A lone arginine stands out on the target, a DUF6916 domain-containing protein from Undibacterium, at a site otherwise made largely of glutamines and hydrophobic side chains. Facing it is a helical minibinder of 91 residues. Every structure and outcome here is computed, and none has been measured.

Target: MNLSAELFQDHLQTSFFIPVQPEEKLELTLNAIQIRPEDQSPYHQFSLFFLCSDELQLQQGSYLLQHSNLPDMQLFLVPVANSGQTYTYQASFTIEKSQLG

Starting binder: MSKEELVKEIKELFEELIERIKEVAKSSGNSIDLEYLRAVLMDFHYWFEEEGKVSNFELIVENAERIVKNKKLLRLFKKLKKALEELEEMQ

The two are predicted to dock like this:
């Protein structure tokens, strides 16, 4: 149940899917995880980077992401890079360290 | 302008942009969009401080043009983009 970078590390280079209309899914690959070093911060901060090669470009917003080995999750995606028809989307997380136990 | 002076300007522009977007978000109907855009900017600022460059800032400005209504804030995005492009040309 805890959202942390460790939850996603076993799923690098695997596919996540965003349902689009109807019976179609947009496929995103989890390409990278970046963990911000914060020695004295009260926050655990990390970002997920998803690659998508599709004609459909996602605008910044909240999306339902599905994965065969993870529960469905709602992630806010921001487009942060493109190369040709491949876009990179960033999902940013800021979690109070007190909530991690 | 020297490379060192341009780098200092870019750092100051990142700091100003990050603070200004926070202020604008307080009175904006799309504050959630602005807050997530701000989080991405903070990462771009961090990587600029660590690596001396960033890539794809033009995409961030295109996104900001859709989301940001405040003209002064948009001008800061564009000014930072131009400064980053100038730095890249010195490399």
């Amino acid at each position: 149940m805890n959202l942390s970078a460790e939850l996603f590390q076993d799923h690098l280079q695997t596919s996540f899917f965003i349902p689009v209309q109807p019976e179609e899914k947009l496929e995103l690959t989890l390409n990278a995880i970046q963990i911000r070093p914060e020695d004295q911060s009260p926050y655990h901060q990390f970002s997920l980077f998803f690659l998508c090669s599709d004609e459909l470009q996602l605008q910044q917003g909240s999306y339902l992401l599905q994965h065969s080995n993870l529960p469905d999750m709602q992630l806010f995606l921001v487009p942060v890079a493109n190369s040709g028809q491949t876009y990179t989307y960033q999902a940013s997380f800021t979690i109070e360290k007190s909530q991690l136990g | 302008m020297s490379k060192e002076e341009l780098v200092k300007e870019i750092k100051e522009l990142f700091e100003e942009l990050i603070e200004r977007i926070k202020e604008v978000a307080k009175s904006s109907g799309n504050s959630i969009d602005l807050e997530y855009l701000r989080a991405v900017l903070m990462d771009f600022h961090y990587w600029f401080e660590e690596e001396g460059k960033v890539s794809n800032f033009e995409l961030i400005v295109e996104n900001a043009e859709r989301i940001v209504k405040n003209k002064k804030l948009l001008r800061l995005f564009k000014k930072l983009k131009k400064a980053l492009e100038e730095l890249e040309e010195m490399q």

The binder's helix 2 runs across the target's strands, from Phe76 past Val78 and Val80 to that arginine, Arg36. Helix 3 covers the target's Pro79 to Ala81 and reaches its loop residues Gln59 and Gln60. Each mutant is made from the running best, initially this starting binder.

The first mutant is Ile32Glu, in helix 2, where the isoleucine only grazes the target's Phe76. The predicted outcome is a much less stable complex. No reliable binding arrangement emerges, which so faint an original contact does little to explain.

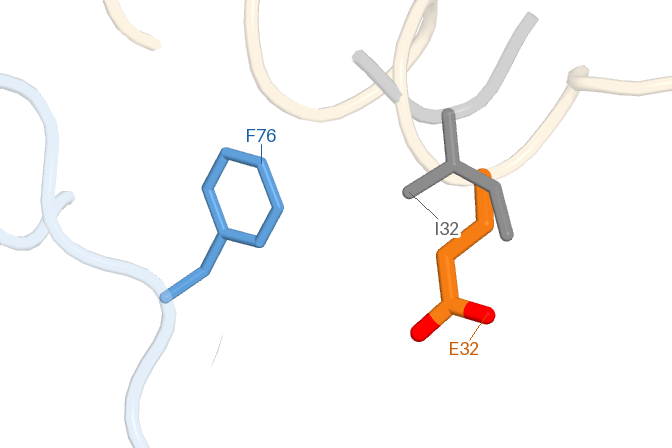
Ile32Glu beside the target's Phe76, with the old side chain gray, the new one orange and the target blue. Dashes in these pictures mark polar contacts in a single prediction; the discussion ignores those that don't recur across predictions.

Next come Tyr36Glu and Leu37Ala in helix 2, with Arg66Gln and Ile67Val in helix 3. Tyr36 rests on the target's Phe76, Arg66 hydrogen-bonds to its Gln59, and Ile67 and, faintly, Leu37 touch its Gln60. All told, this mutant is predicted to bind far more weakly, with no clear placement. Lost hydrophobic surface may matter, but no one edit can be blamed.

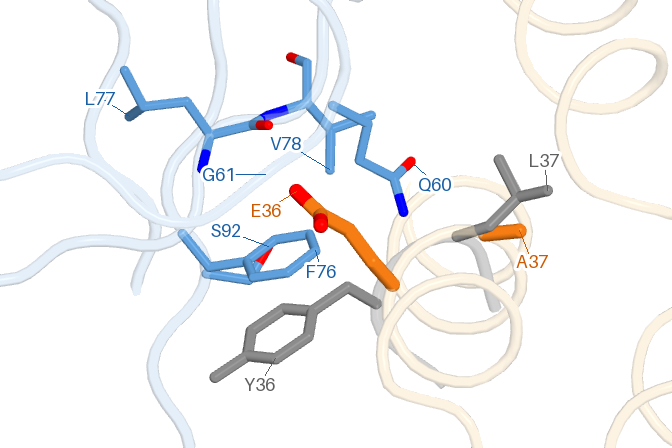
Tyr36Glu and Leu37Ala, overlaid on the earlier pose, near the target's Gln60, Phe76 and Val78.

Tyr46Trp enlarges a helix 2 ring lying against the target's Arg36 and Pro37. The thing to know is that it greatly weakens the modelled interaction. The binder no longer docks convincingly, perhaps because the indole is too bulky for that spot.

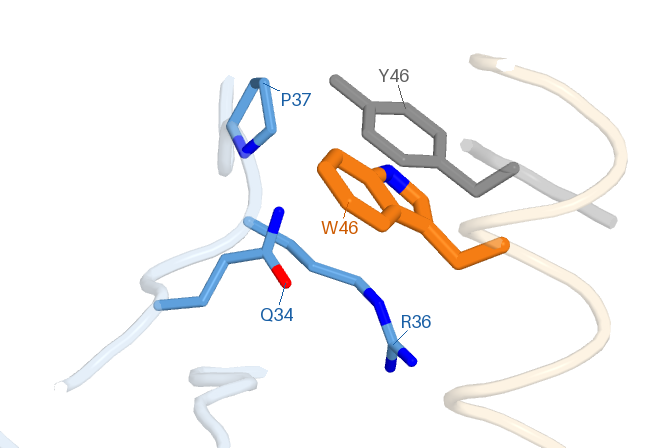
Tyr46Trp with the target's Gln34, Arg36 and Pro37.

Val40Leu lengthens a helix 2 side chain nestled against the target's Val78 and Val80. Compared with the running best, it is predicted to be far worse. No dependable pose remains, suggesting little spare room in the middle of the interface.

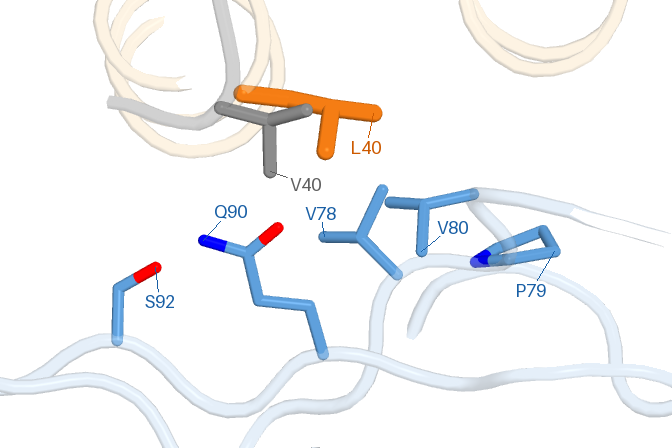
Val40Leu, overlaid on the earlier pose, among the target's Val78, Val80 and Gln90.

Asn56Asp puts a charge in the loop before helix 3, where the asparagine leans on the target's Ala81. Taken on its own, it appears to favor binding in the model, and it joins the running best. Asp56 merely brushes the target's Val80, but the target's Arg36 gains a backbone hydrogen bond with binder Met42 and packing from binder Trp47. The benefit may therefore be indirect, through a small shift in how the binder sits.

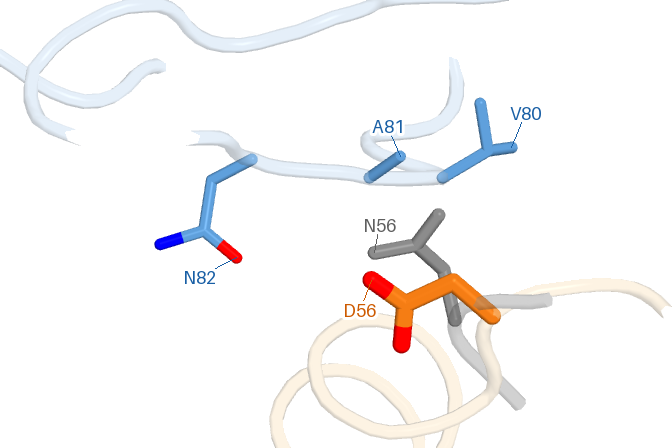
Asn56Asp near the target's Val80, Ala81 and Asn82.

Tyr36Phe, Lys53Arg, Arg66Glu and Ile67Leu alter residues that meet the target's Phe76, Gln34 (lightly, from a loop), Gln59 and Gln60, respectively. The computed outcome is a strongly destabilized complex. Phe36 keeps the ring contact and Arg53 hydrogen-bonds to the target's Gln34, but Glu66 lets go, Leu67 loosens, and binder Asp33 loses its backbone hydrogen bond to the target's Gln60. Disturbance along that target loop may outweigh the gains.

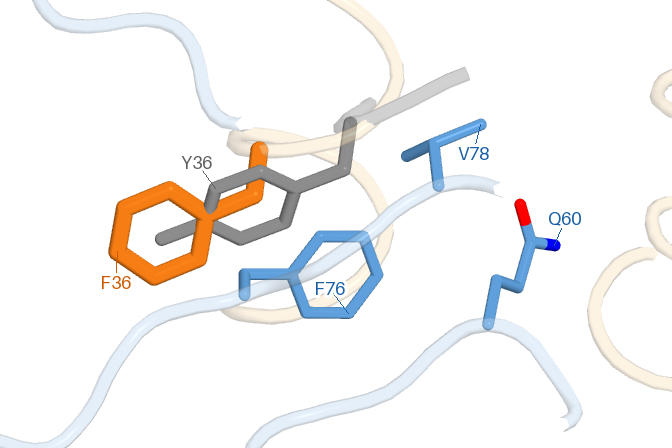
Tyr36Phe with the target's Gln60, Phe76 and Val78.

Tyr36Gly removes the ring that rests on the target's Phe76. All told, the mutant is expected to bind much more weakly. Glycine hardly reaches the target, though binder Ile32 now presses on Phe76. Lost packing and a more flexible helix are both plausible causes.

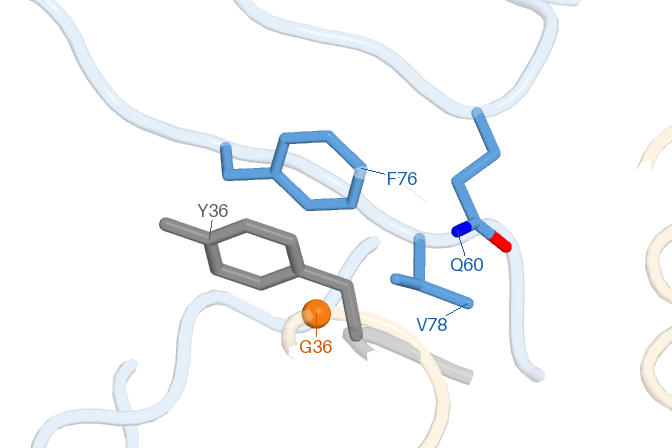
Tyr36Gly facing the target's Gln60, Phe76 and Val78.

Asp33Ala trims a helix 2 residue that makes a backbone hydrogen bond with the target's Gln60. What matters is that it sharply weakens the predicted interaction. That bond survives, while distant binder Trp47 slips off the target's Arg36. The local contacts leave the size of the loss unexplained.

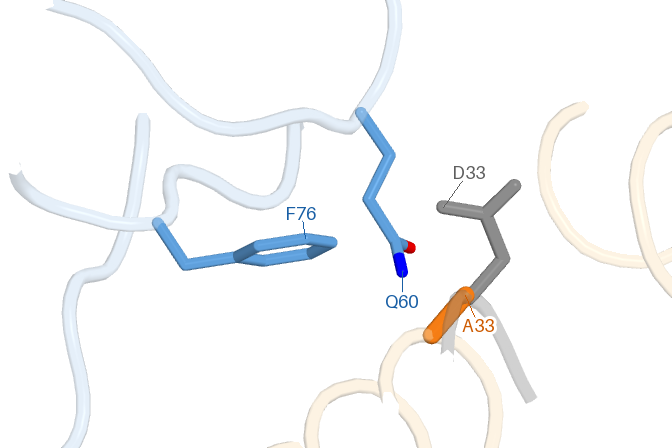
Asp33Ala near the target's Gln60 and Phe76.

Tyr36Gln offers the target's Phe76 an amide in place of a ring. Against the running best, the prediction is worse. Glutamine still lies on Phe76, although binder Trp47 loses the target's Arg36. Keeping some packing may be why this costs less than glycine.

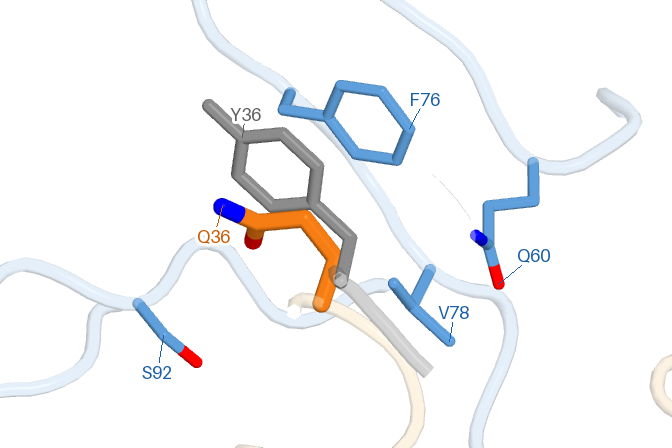
Tyr36Gln with the target's Gln60, Phe76, Val78 and Ser92.

Asp43Thr replaces the helix 2 carboxylate that forms a salt bridge with the target's Arg36 and hydrogen-bonds to its Ser47 and Gln90. By itself, the edit appears to disfavor modelled binding heavily. The binder finds no settled position, probably because a short, neutral threonine cannot sustain that polar network.

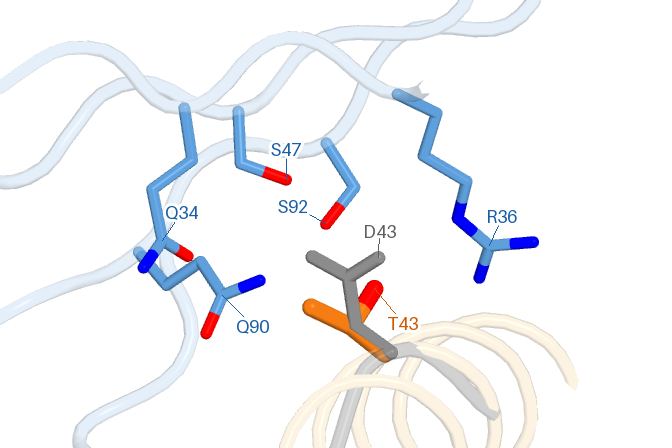
Asp43Thr, overlaid on the earlier pose, beside the target's Arg36, Ser47 and Gln90.

Val40Leu, Asp43Gln, Asn63Leu and Ile67Asn span both contact helices. Val40 now touches the target's Val78 and Gln90, Asp43 holds its Arg36, and Asn63 and Ile67 meet its Gln60, the former by a hydrogen bond. The predicted outcome is severe destabilization, with no trustworthy pose. Val40Leu was already costly alone, and losing the salt bridge likely adds to the damage.

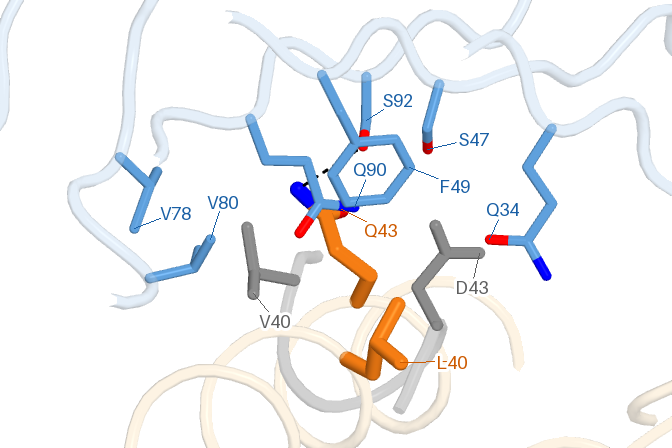
Asp43Gln and Val40Leu among the target's Ser47, Val78, Val80 and Gln90.

Tyr36Arg, Leu59Gln, Asn63Trp and Arg66Gln come together. Leu59, in helix 3, sits on the target's hydrophobic patch of Pro79, Val80, Ala81 and Tyr87, while the others meet its Phe76, Gln60 and Gln59. All told, predicted binding is far weaker. The binder adopts a different pose, with Arg36 hydrogen-bonding to the target's Thr94 backbone, binder Gln59 bonding to target Gln60, and the other edited residues making no lasting contact. Too many of the original anchors seem to be gone.

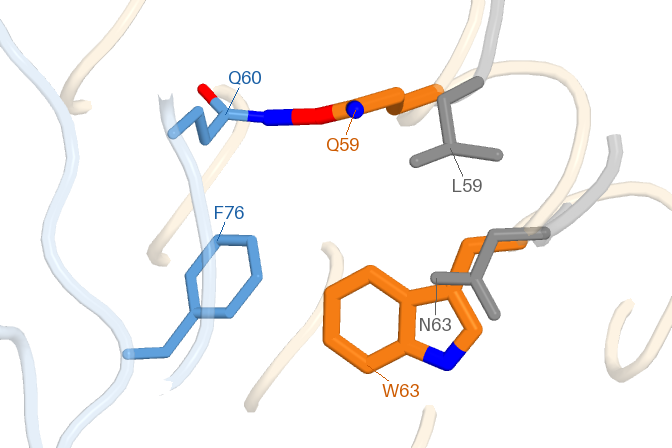
Leu59Gln and Asn63Trp near the target's Gln60 and Phe76, with the old binder overlaid on the new pose.

Tyr46Phe, Asp56Leu, Leu59Phe and Arg66Tyr bring more hydrophobic side chains to positions facing the target's Arg36, its Val80 patch and its Gln59. The thing to know is that they greatly weaken the computed interaction. Leu56 picks up the target's Phe49 and Ala81, and Phe59 spreads to its Gln57 and Asn82, yet binder Met42 and Ile60 lose their holds on the target's Arg36 and Val80. Added bulk may pry other parts away.

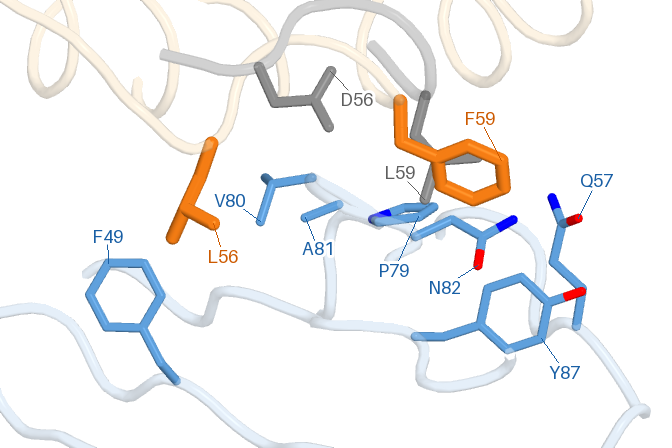
Leu59Phe and Asp56Leu with the target's Phe49, Pro79, Ala81 and Tyr87.

Val40Ile, Leu59Lys, Ile60Gln and Arg66Asp change the binder's contacts along the target's Val78 to Ala81 and at its Gln59. Set against the running best, the mutant is predicted to fare far worse, and it cannot be placed with confidence. Burying polar groups against a hydrophobic strand is one likely cost.

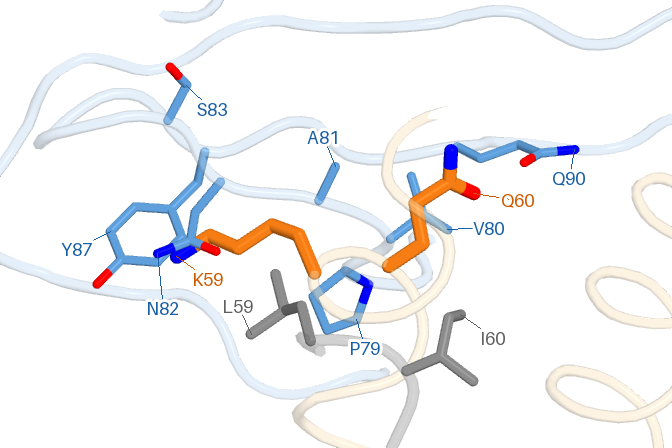
Leu59Lys and Ile60Gln, overlaid on the earlier pose, by the target's Pro79, Val80 and Tyr87.

Ile32Arg, Leu59Asp, Arg66Lys and Ile67Leu replace residues at the target's Phe76, Val80 patch, Gln59 and Gln60, respectively. Taken together, they appear strongly unfavorable to predicted binding. No firm pose results. A carboxylate on the hydrophobic patch is a natural suspect, though it is not tested alone.

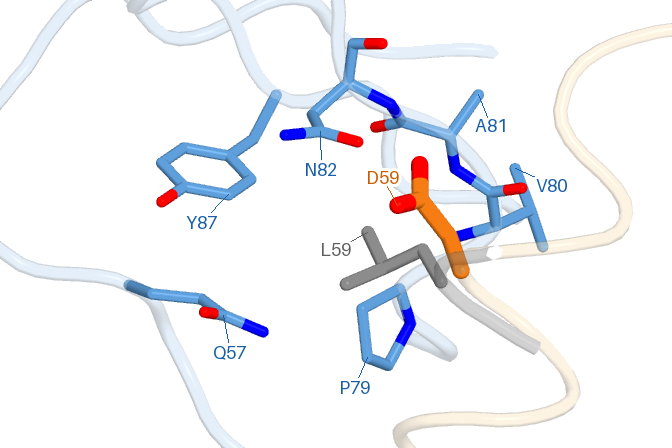
Leu59Asp, overlaid on the earlier pose, against the target's Pro79, Val80, Ala81 and Tyr87.

Ile32Glu, Tyr36His, Leu59Val and Glu89Ala change both residues by the target's Phe76, the leucine on its Val80 patch, and a helix 4 residue with no lasting target contact. The predicted outcome is a more stable complex, and all these edits enter the running best. Glu32 and His36 both lie against the target's Phe76, Val59 keeps the patch and adds the target's Asn82, and Ala89 stays clear. Ile32Glu was very damaging alone in the starting binder, so its effect seems to depend on the surrounding sequence. No single edit can take the credit.

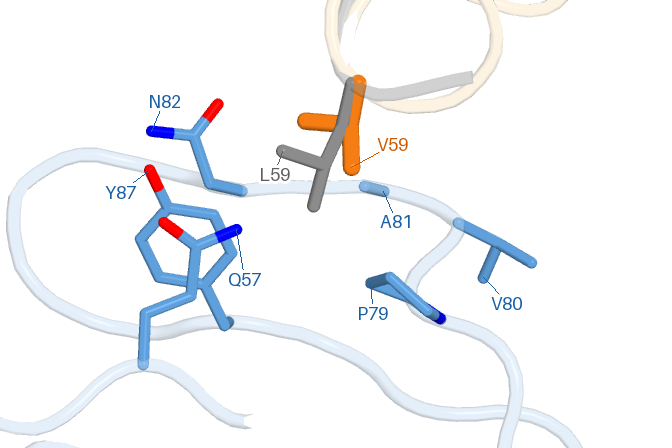
Leu59Val with the target's Pro79, Val80, Ala81, Asn82 and Tyr87.

Leu37Ala shortens a helix 2 residue that only skims the target's Gln60 and Val78. All told, the mutant is predicted to bind much more weakly and loses its defined pose. Such light contacts hardly account for this, but the leucine may support the binder's own fold.

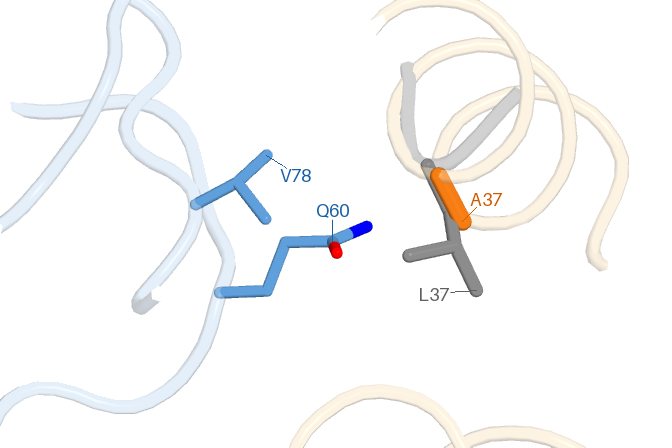
Leu37Ala, overlaid on the earlier pose, near the target's Gln60 and Val78.

His36Tyr, Tyr46Phe, Asp56Glu and Ile60Leu are chemically modest swaps. His36 touches the target's Phe76, Tyr46 its Arg36 and Pro37, and Ile60 and, faintly, Asp56 its Val80. The upshot is a much weaker predicted interaction. Both rings keep their partners and Glu56 hydrogen-bonds to the target's Asn82 backbone, but Leu60 makes only glancing contact and binder Val59 loses the target's Tyr87. Looser packing on the patch may be responsible.

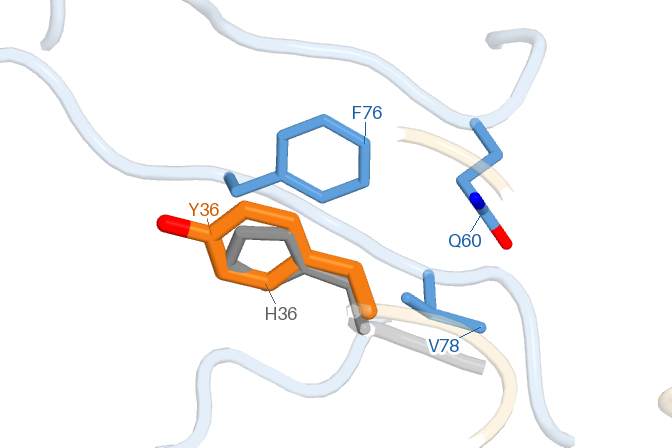
His36Tyr beside the target's Gln60, Phe76 and Val78.

The best design overall carries Ile32Glu, Tyr36His, Asn56Asp, Leu59Val and Glu89Ala. Its interface is modelled confidently, and it is predicted to bind far better than the start.

Final binder: MSKEELVKEIKELFEELIERIKEVAKSSGNSEDLEHLRAVLMDFHYWFEEEGKVSDFEVIVENAERIVKNKKLLRLFKKLKKALEELEAMQ

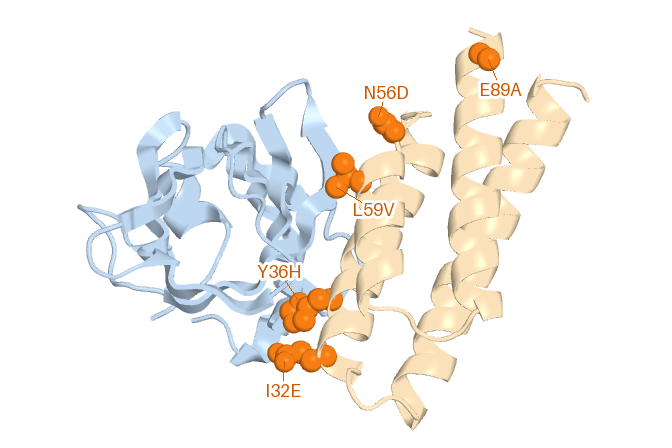
The final complex, with the target pale blue, the binder pale orange and the side chains that differ from the start as orange spheres.

On helix 2, the predictions favor an aspartate at 43 to engage the target's Arg36, Ser47 and Gln90, flanked by a compact valine at 40 and a tyrosine at 46. Binder position 36 does best with a ring against the target's Phe76, here histidine alongside Glu32. The binder's Asp33 and Leu37, and Asp56 in the loop, count for more than their contacts suggest.

On helix 3, the favored design lays Val59 and Ile60 on the patch around the target's Val80 and retains Asn63 and Ile67 at its Gln60. The predictions argue against extra bulk at binder positions 40 and 46, losing the charge at 43, and trimming 33, 36 or 37. They also disfavor polar, charged or aromatic residues at 59, though that evidence comes only from combined edits.